Client: A phenylalanine sits in a loop of my target, a Thermotogae CoA pyrophosphatase, near a largely hydrophobic strand. What does a nanobody need to bind there?

The target is: MKAAVLVPLVKLLGEPYLLLTRRSRHLRTHPAQVSFPGGHIEPGETSLEAALREAREEIGITREQLQFITELSTSITVTTGIAVKPFLGMISRPVFRVNRQEVEDLILVSLKSIVAQRPEEILMPSGRTTIKYRFDGLVIWGATARIIESATEEIVQIVKDRA

The starting nanobody is: EVQLVESGGGLVQPGGSLRLSCAASGFTLSKDYHYWVRQAPGKGLEWVSEISPKGGTTKYPDSVKGRFTISRDNAKNTLYLQMNSLRPEDTAVYYCAKFSPISPSVLKYYRGQGTLVTVSS

Computed backbone of the complex, before any changes:
Amino acid sequence: MKAAVLVPLVKLLGEPYLLLTRRSRHLRTHPAQVSFPGGHIEPGETSLEAALREAREEIGITREQLQFITELSTSITVTTGIAVKPFLGMISRPVFRVNRQEVEDLILVSLKSIVAQRPEEILMPSGRTTIKYRFDGLVIWGATARIIESATEEIVQIVKDRA
Amino acid sequence: EVQLVESGGGLVQPGGSLRLSCAASGFTLSKDYHYWVRQAPGKGLEWVSEISPKGGTTKYPDSVKGRFTISRDNAKNTLYLQMNSLRPEDTAVYYCAKFSPISPSVLKYYRGQGTLVTVSS
């Protein structure tokens, strides 16, 4: 079973942010968890198509808003072992329609604060490791945090190249 | 809690004007990026206007440039969209939206419920 996510990069007044969702508190799985827009890949669709479909369904992003940049390194979920394929894209206009059934909040985290933080490493009872970022009261962990950690250097370079 | 409430929509004839308001509570307008977006029947959301946190920069797409003006009144904590020379294609539900800091490194997205503008004879 495989999943795909969109890693949306948004610039506000020249400052780069990553766009994430907080899951609805009413969902059965991972309520209130912070993650990138995305979900399971459906039969007959590519991983990029799945990421775009999920982003449209969750927060209303269209292909016209998105400048695709690159595929990022695959990450494995710590609890279920699912391969997650992330795609980096620039959002040209921050126009969103949040699906309240699935998403409680739409959040931006500054790239500057990500670069400044060394995430905490955590050993799970399973013997697998994960990492955790903290941004004041916001906690990001698991596959989402690993995607951020593994992609930060590349994202920083892309932001510099487009300045 | 943070709330955005749009008002001022209604029926107007082509060539007419309307002023939309977005009343904000639970935060200070001057510190946030603010947007007007719209959704015409059967279409997706369209960006209509943007104003920077301190109001020094405003932006518009070509479809409304010269006809629409975004502004704010910090004393009333209210965002405005002045719409002039309205056309039938401007018919839509108009929303105000923003990203607002909840901490030094984290912003949260807010959007109001919308106000309907109908441009028709």
């Amino acid at each position: 079973m495989k999943a795909a996510v969109l890693v949306p990069l948004v610039k506000l007044l020249g400052e780069p942010y990553l766009l994430l969702t907080r899951r609805s508190r009413h969902l059965r799985t991972h309520p209130a968890q912070v993650s990138f827009p995305g979900g399971h890949i459906e039969p007959g669709e590519t991983s990029l198509e799945a990421a775009l479909r999920e982003a449209r369904e969750e927060i209303g992003i269209t292909r016209e808003q998105l400048q695709f940049i690159t595929e990022l390194s695959t990450s494995i979920t710590v609890t279920t072992g699912i391969a997650v394929k992330p795609f980096l894209g620039m959002i040209s206009r921050p126009v969103f329609r949040v699906n309240r059934q699935e998403v409680e909040d739409l959040i931006l985290v500054s790239l500057k604060s990500i670069v400044a933080q060394r995430p905490e490493e955590i050993l799970m009872p399973s013997g697998r490791t994960t990492i955790k970022y903290r941004f004041d009261g916001l906690v990001i962990w698991g596959a989402t945090a690993r995607i951020i950690e593994s992609a930060t250097e590349e994202i920083v370079q892309i932001v510099k190249d487009r300045a | 809690e943070v709330q955005l409430v749009e008002s001022g929509g209604g029926l107007v004839q082509p060539g007419g004007s309307l002023r939309l308001s977005c009343a904000a509570s639970g935060f200070t307008l001057s510190k946030d990026y603010h947007y007007w977006v719209r959704q015409a029947p059967g279409k997706g959301l369209e960006w209509v206007s943007e104003i920077s946190p301190k109001g020094g920069t405003t932006k518009y797409p070509d479809s409304v440039k010269g006809r629409f003006t975004i502004s704010r009144d910090n004393a009333k904590n209210t965002l405005y969209l002045q719409m002039n020379s309205l056309r039938p294609e401007d018919t839509a539900v108009y929303y105000c939206a923003k990203f607002s800091p909840i901490s030094p490194s984290v912003l949260k997205y807010y959007r109001g419920q919308g106000t309907l503008v109908t441009v028709s004879s």

Consultant: Every structure and effect here comes from computational prediction, not measurement. Numbering is sequential along each chain, not by an antibody scheme. The binder's CDR3 loop pairs backbone to backbone with target Leu106, Leu108 and Ser110, close to that phenylalanine, Phe96. Each trial is compared with the baseline, the best design so far.

Client: Take Y33F/S105T. Binder Tyr33, in CDR1, rests against target Leu12 and Leu13, and binder Ser105, in CDR3, shares a backbone hydrogen bond with target Ser110. Is this variant a stronger binder in the model?

Consultant: No, it is predicted to be equivalent, so the baseline stays. Phe33 keeps both contacts, suggesting the hydroxyl is dispensable. Thr105 trades the backbone bond for contact with target Ser113 and a hydrogen bond to Asp136, perhaps an even exchange.

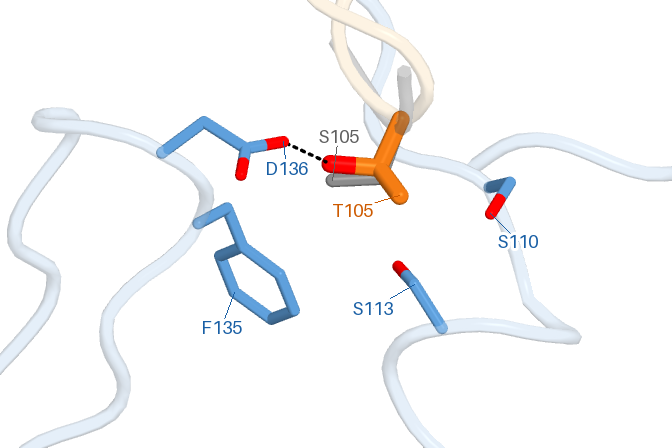
S105T near target Ser110, Ser113 and Asp136, with the old side chain gray, the new one orange and target residues blue. These views use one predicted model apiece and draw its polar contacts as dashes; the description keeps to bonds found in a majority of the models.

Client: In CDR3, Phe99 touches target Leu12, Phe96 and Leu108, while binder Val106 meets target Phe135 and Leu138. Does F99Y/V106I disrupt the association?

Consultant: Yes, the predicted association suffers. Tyr99 hydrogen-bonds to the target's Pro94 backbone but leaves Phe96, and Ile106 adds target Ile107 and Val109. Framework Leu45 and Trp47 lose target Val95, so the extra bulk may shift how the binder sits.

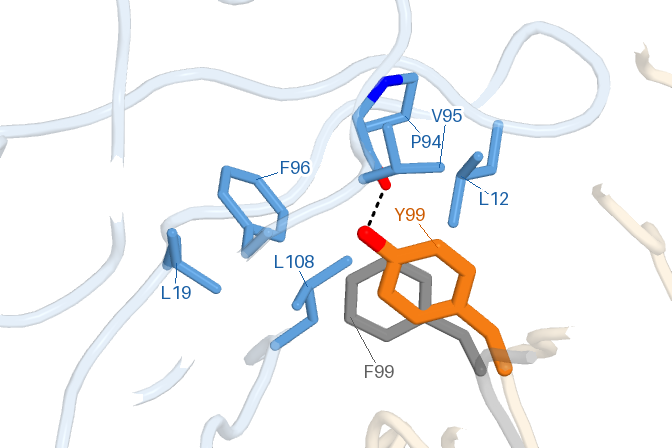
F99Y among target Leu12, Pro94, Phe96 and Leu108.

Client: S103H/V106F changes that valine along with CDR3 Ser103, which hydrogen-bonds to target Asp136. Does it make the association less stable?

Consultant: Yes, far less stable in the prediction. His103 touches target Phe135 and Asp136 without the hydrogen bond, while Phe106 adds target Ile107 and Val109. Two rings may crowd this stretch, though their effects cannot be separated.

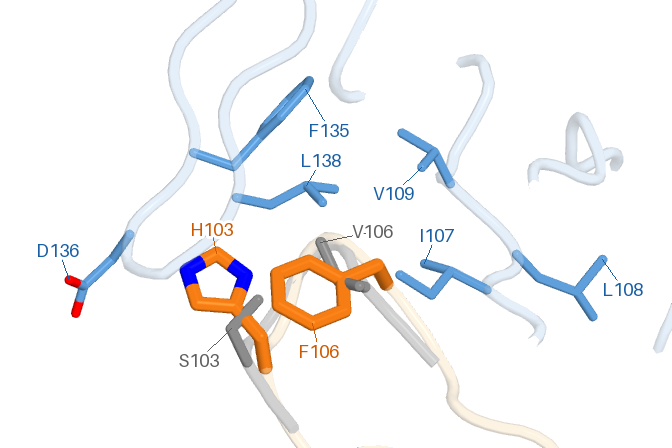
S103H/V106F beside target Val109, Phe135, Asp136 and Leu138.

Client: CDR3 Leu107 lies against target Tyr17 and Leu108. Binder Tyr109 contacts target Phe96, Val98 and Leu106, and hydrogen-bonds to the Phe96 backbone. Would L107I/Y109F bind better or worse?

Consultant: Far worse, as modelled. Ile107 keeps its contacts and adds target Leu12, but Phe109 loses target Val98 and the Phe96 hydrogen bond. The missing hydroxyl is a plausible cause, and isoleucine's branching may contribute.

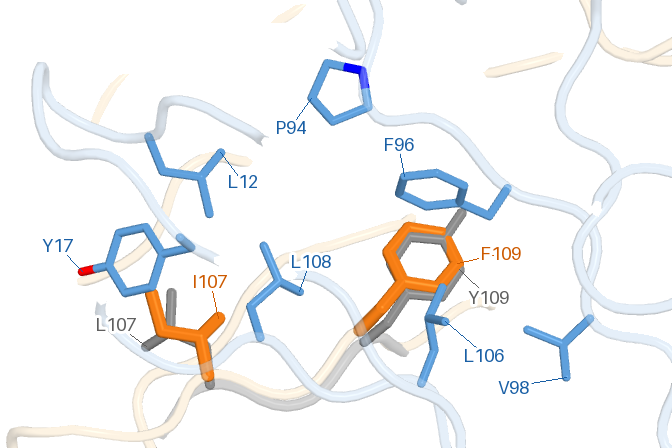
L107I/Y109F with target Tyr17, Phe96, Val98 and Leu108.

Client: Y33H/L107E replaces the binder's tyrosine on target Leu12 and Leu13 and its leucine on target Tyr17 and Leu108. Is it worth pursuing?

Consultant: No, it is predicted to bind much worse. His33 only grazes target Leu13. Glu107 hydrogen-bonds to target Tyr17 and keeps its backbone pairing, but no longer packs against Leu108. Polar side chains probably cover these leucines poorly.

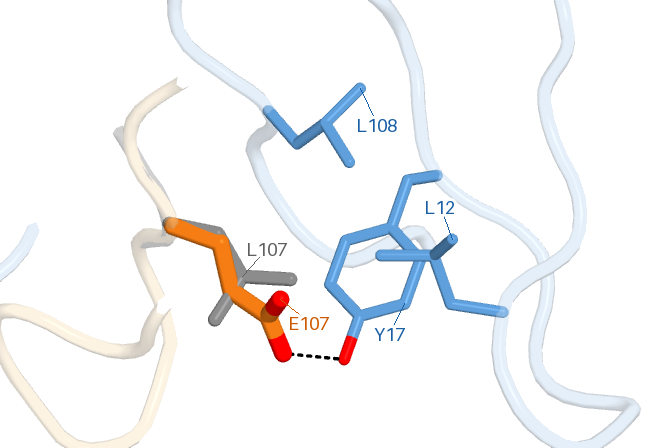
L107E facing target Leu12, Tyr17 and Leu108.

Client: Y33L/F99I changes the same tyrosine and the binder's phenylalanine on target Leu12, Phe96 and Leu108. Does it tighten or loosen the modelled complex?

Consultant: It tightens the modelled complex, and both mutations enter the baseline. Leu33 just brushes target Leu12 and Leu13, Ile99 sits on target Leu12 and Pro94, and binder Pro53 reaches target Leu13. Smaller aliphatic side chains may let the surfaces settle together, but the contacts do not clearly explain the gain or credit either mutation.

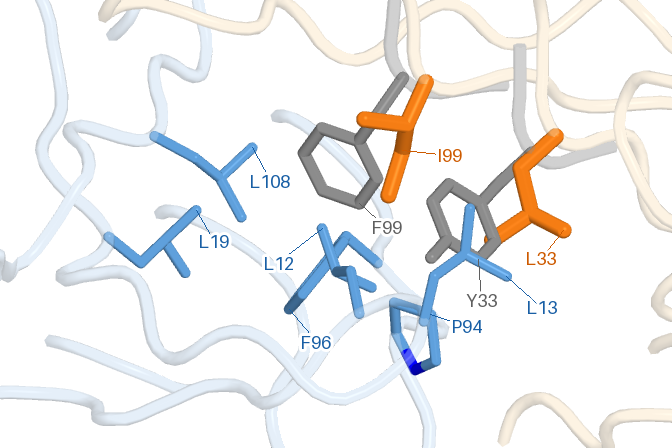
Y33L/F99I around target Leu12, Leu13, Pro94 and Phe96.

Client: In this baseline, CDR2 Glu50 forms a salt bridge with target Arg93, and binder Tyr109 bonds to the backbones of target Phe96 and Leu106. Is E50D/Y109L a stronger binder?

Consultant: No, it is predicted to be far weaker. The shorter Asp50 has no lasting contact. Leu109 still touches both target residues but bonds to neither. Either loss of polar interactions could be responsible.

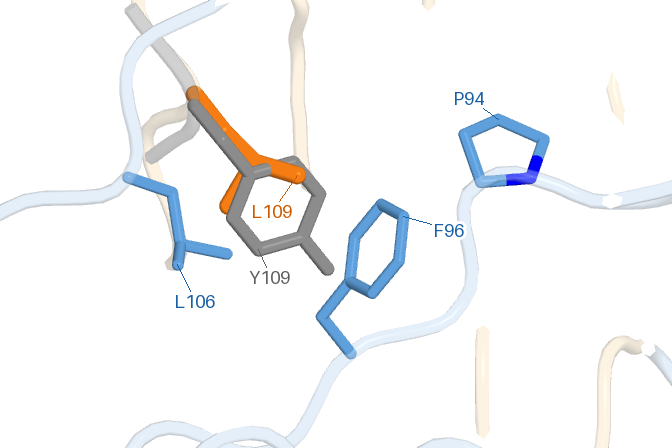
Y109L next to target Pro94, Phe96 and Leu106.

Client: Binder Ser105 now bonds to target Ser110 and Ser113 and touches Phe135, while binder Leu107 remains on target Tyr17 and Leu108. Does S105T/L107V disrupt the association?

Consultant: Yes, severely in the model. Thr105 swaps its hydrogen bond with target Ser113 for one with Asp136, and Val107 keeps leucine's partners. However, binder Tyr109 loses its backbone pairing with target Leu106. Two side chains that branch near the backbone may distort the paired segment.

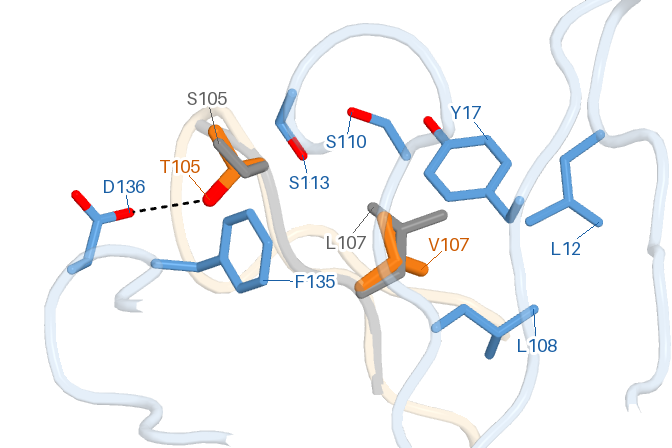
S105T/L107V along target Tyr17, Leu108, Ser110 and Asp136.

Client: Y35V/L107F changes that leucine and CDR1 Tyr35, which leans on target Pro94. Is the association less stable?

Consultant: Yes, computed stability falls. Val35 hardly reaches the proline, while Phe107 finds no new partner. Lost cover on the proline or an awkwardly fitting ring could explain it.

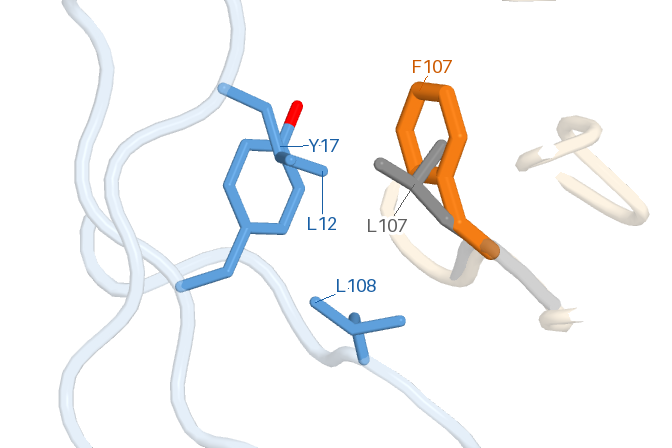
L107F beside target Leu12, Tyr17 and Leu108.

Client: At the same two positions, would Y35L/L107W bind better or worse?

Consultant: Neither; predicted binding is about the same, and the baseline stands. Leu35 holds on to target Pro94, suggesting that this contact needs reach more than a ring. Trp107 gives up packing against target Leu108 but gains Leu12 and a hydrogen bond to Tyr17, which may compensate.

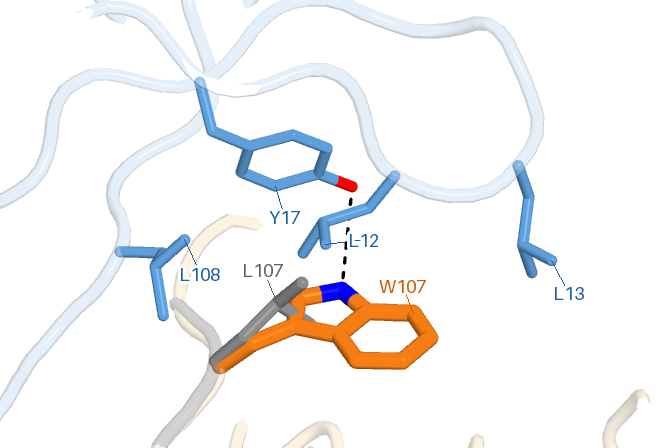
L107W among target Leu12, Leu13, Tyr17 and Leu108.

Client: L107M/Y109V alters the binder's leucine on target Tyr17 and Leu108 and its tyrosine on target Phe96 and Leu106. Is it worth pursuing?

Consultant: No, it is expected to bind worse. Both new residues keep those partners and their backbone pairing, but Val109 cannot make the side-chain hydrogen bond to target Phe96. That is the likeliest cost.

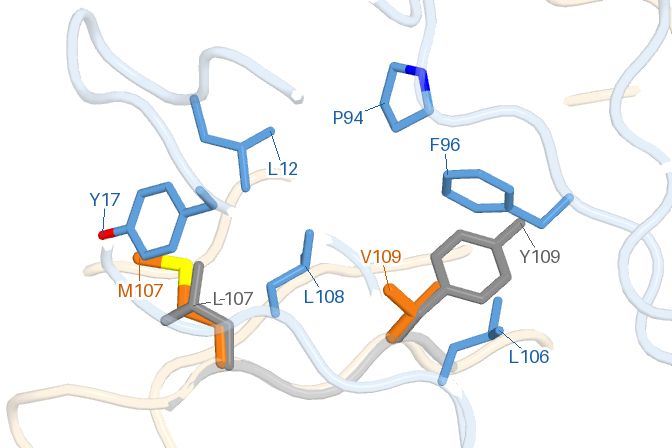
L107M/Y109V against target Tyr17, Phe96, Leu106 and Leu108.

Client: L33H/Y109H replaces that tyrosine and binder Leu33, which skims target Leu12 and Leu13. Does it tighten or loosen the complex?

Consultant: It loosens the modelled complex. His33 retains only faint contact with target Leu13. His109 preserves the packing and backbone pairing but lacks the bond to target Phe96. Histidine can form hydrogen bonds, yet it is probably too short for this one.

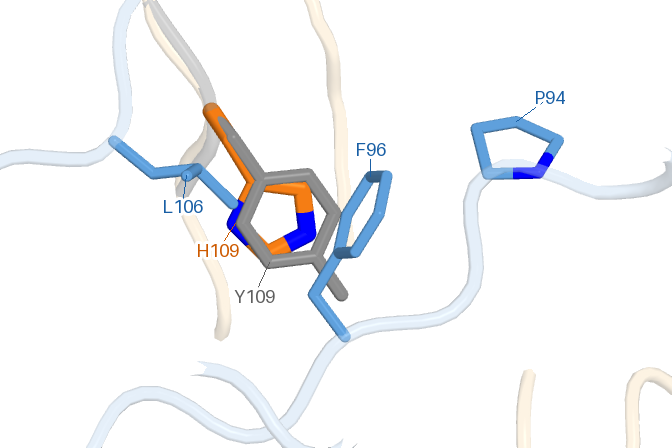
Y109H near target Pro94, Phe96 and Leu106.

Client: CDR2 Gly55 has no stable target contact, whereas binder Ser105 engages target Ser110, Ser113 and Phe135. Is G55D/S105G a stronger binder?

Consultant: Yes, it is predicted to be stronger, and both mutations join the baseline. Asp55 makes no lasting contact, and Gly105 keeps only the backbone bond to target Ser110. Binder Ser103 now bonds to the backbone of target Asp136, and binder Tyr109 regains target Val98. Glycine's flexibility may help CDR3 settle, though a contribution from the added charge cannot be excluded.

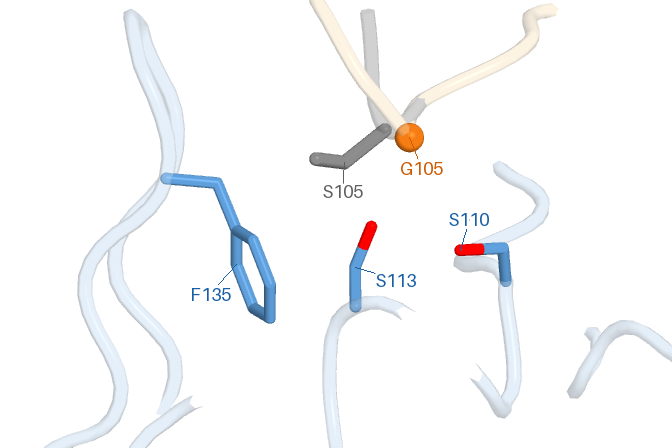
S105G beside target Ser110, Ser113 and Phe135.

Client: CDR2 Lys54 grazes target Leu13, and binder Leu107 still sits on target Tyr17 and Leu108. Does K54R/L107Y disrupt the association?

Consultant: Yes, the model has it weakening. Arg54 loses that glancing contact, while Tyr107 keeps leucine's partners. The contacts explain little, though a flat ring may fit less well.

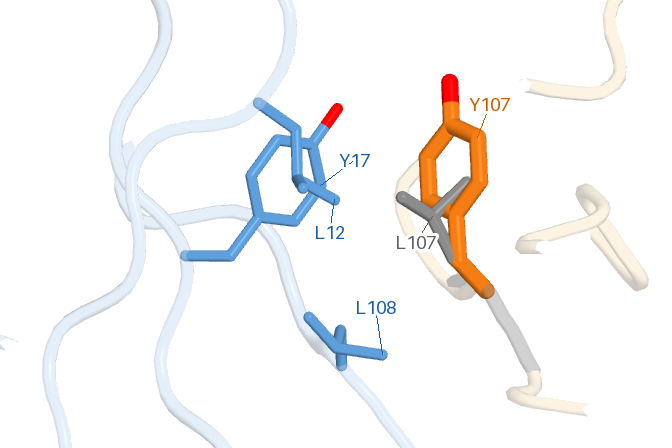
L107Y with target Leu12, Tyr17 and Leu108.

Client: V106I/L107Y pairs the same leucine replacement with a change to binder Val106, which touches target Phe135 and Leu138. Is the association less stable?

Consultant: Yes, predicted stability drops, even though Ile106 adds target Val109 and Tyr107 adds target Leu12. Shape seems to matter more than extra contact, but neither mutation is isolated.

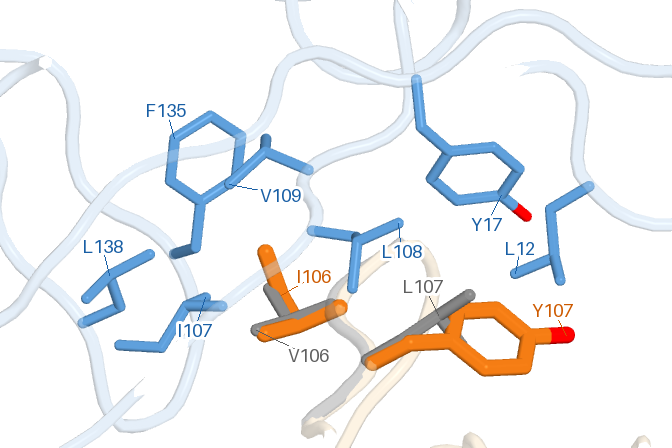
V106I/L107Y near target Leu12, Tyr17, Val109 and Phe135.

Client: S103D/L107F changes that leucine and the binder's serine bonded to the target's Asp136 backbone. Would it bind better or worse?

Consultant: Worse, by the prediction. Asp103 keeps the bond but brings its negative charge close to target Asp136, so repulsion is plausible. Phe107 retains leucine's contacts, although its ring may share the blame.

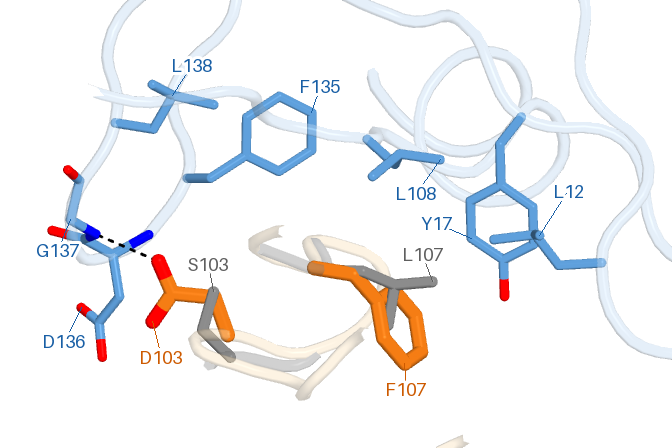
S103D/L107F with target Tyr17, Leu108 and Asp136.

Client: L107I/Y109L changes the binder's leucine on target Tyr17 and Leu108 and its tyrosine on target Phe96, Val98 and Leu106. Is it worth pursuing?

Consultant: No, predicted binding is far worse. Ile107 keeps the same partners. Leu109 gains target Leu108 but loses Val98 and the hydrogen bonds to Phe96 and Leu106. Hydrophobic contact apparently cannot replace those bonds.

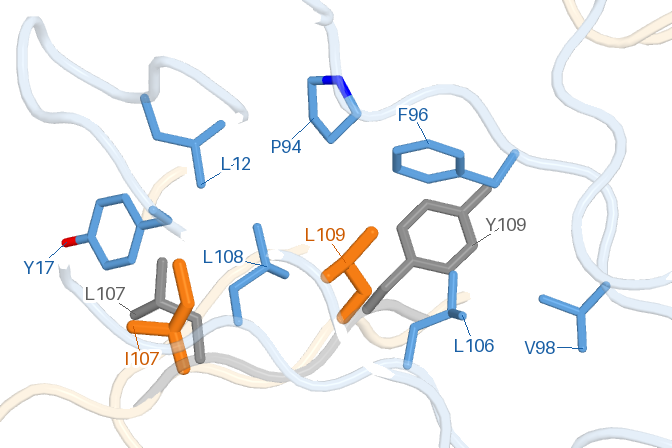
L107I/Y109L among target Tyr17, Phe96, Val98, Leu106 and Leu108.

Client: Which design is best overall?

Consultant: Y33L/G55D/F99I/S105G, which is predicted to bind far better than the start and has a confidently modelled interface.

Its sequence is: EVQLVESGGGLVQPGGSLRLSCAASGFTLSKDLHYWVRQAPGKGLEWVSEISPKDGTTKYPDSVKGRFTISRDNAKNTLYLQMNSLRPEDTAVYYCAKISPISPGVLKYYRGQGTLVTVSS

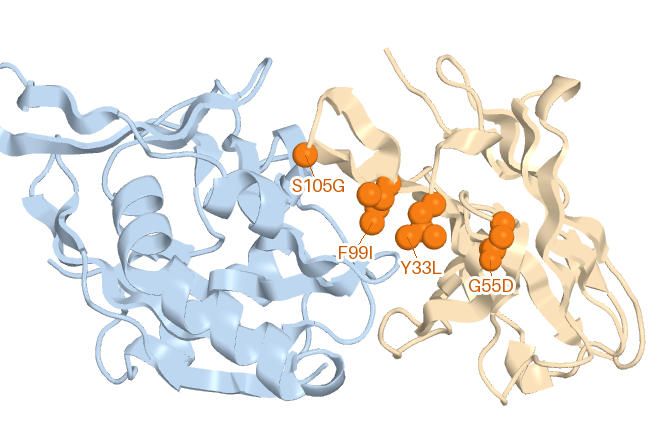
The whole final complex, with the target pale blue, the binder pale orange and side chains that differ from the start as orange spheres.

Client: So what does this target want from a binder?

Consultant: The predictions favor a CDR3 that pairs with the backbone of target Leu106, Leu108 and Ser110. Binder position 109 favors tyrosine, whose hydroxyl can reach the target's Phe96 backbone. Every replacement loses that bond and fares worse, though always alongside another mutation. Position 107 favors leucine against target Tyr17 and Leu108, with tryptophan tolerated in one pairing, and position 106 favors valine against target Phe135 and Leu138. Serine suits position 103, beside target Asp136.

The predicted gains come in pairs: aliphatic Leu33 with Ile99, and flexible Gly105 with Asp55. Position 35 seems to need enough length to cover target Pro94. The framework's contacts with target Arg93, Val95 and Arg97 also support the interface, as does binder Lys108's salt bridge to target Asp105, but these are untested.

The predictions argue against enlarging binder position 106, putting polar side chains on the target's leucines, placing negative charge beside target Asp136, and giving up the hydrogen bonds of binder Tyr109 for hydrophobic contact.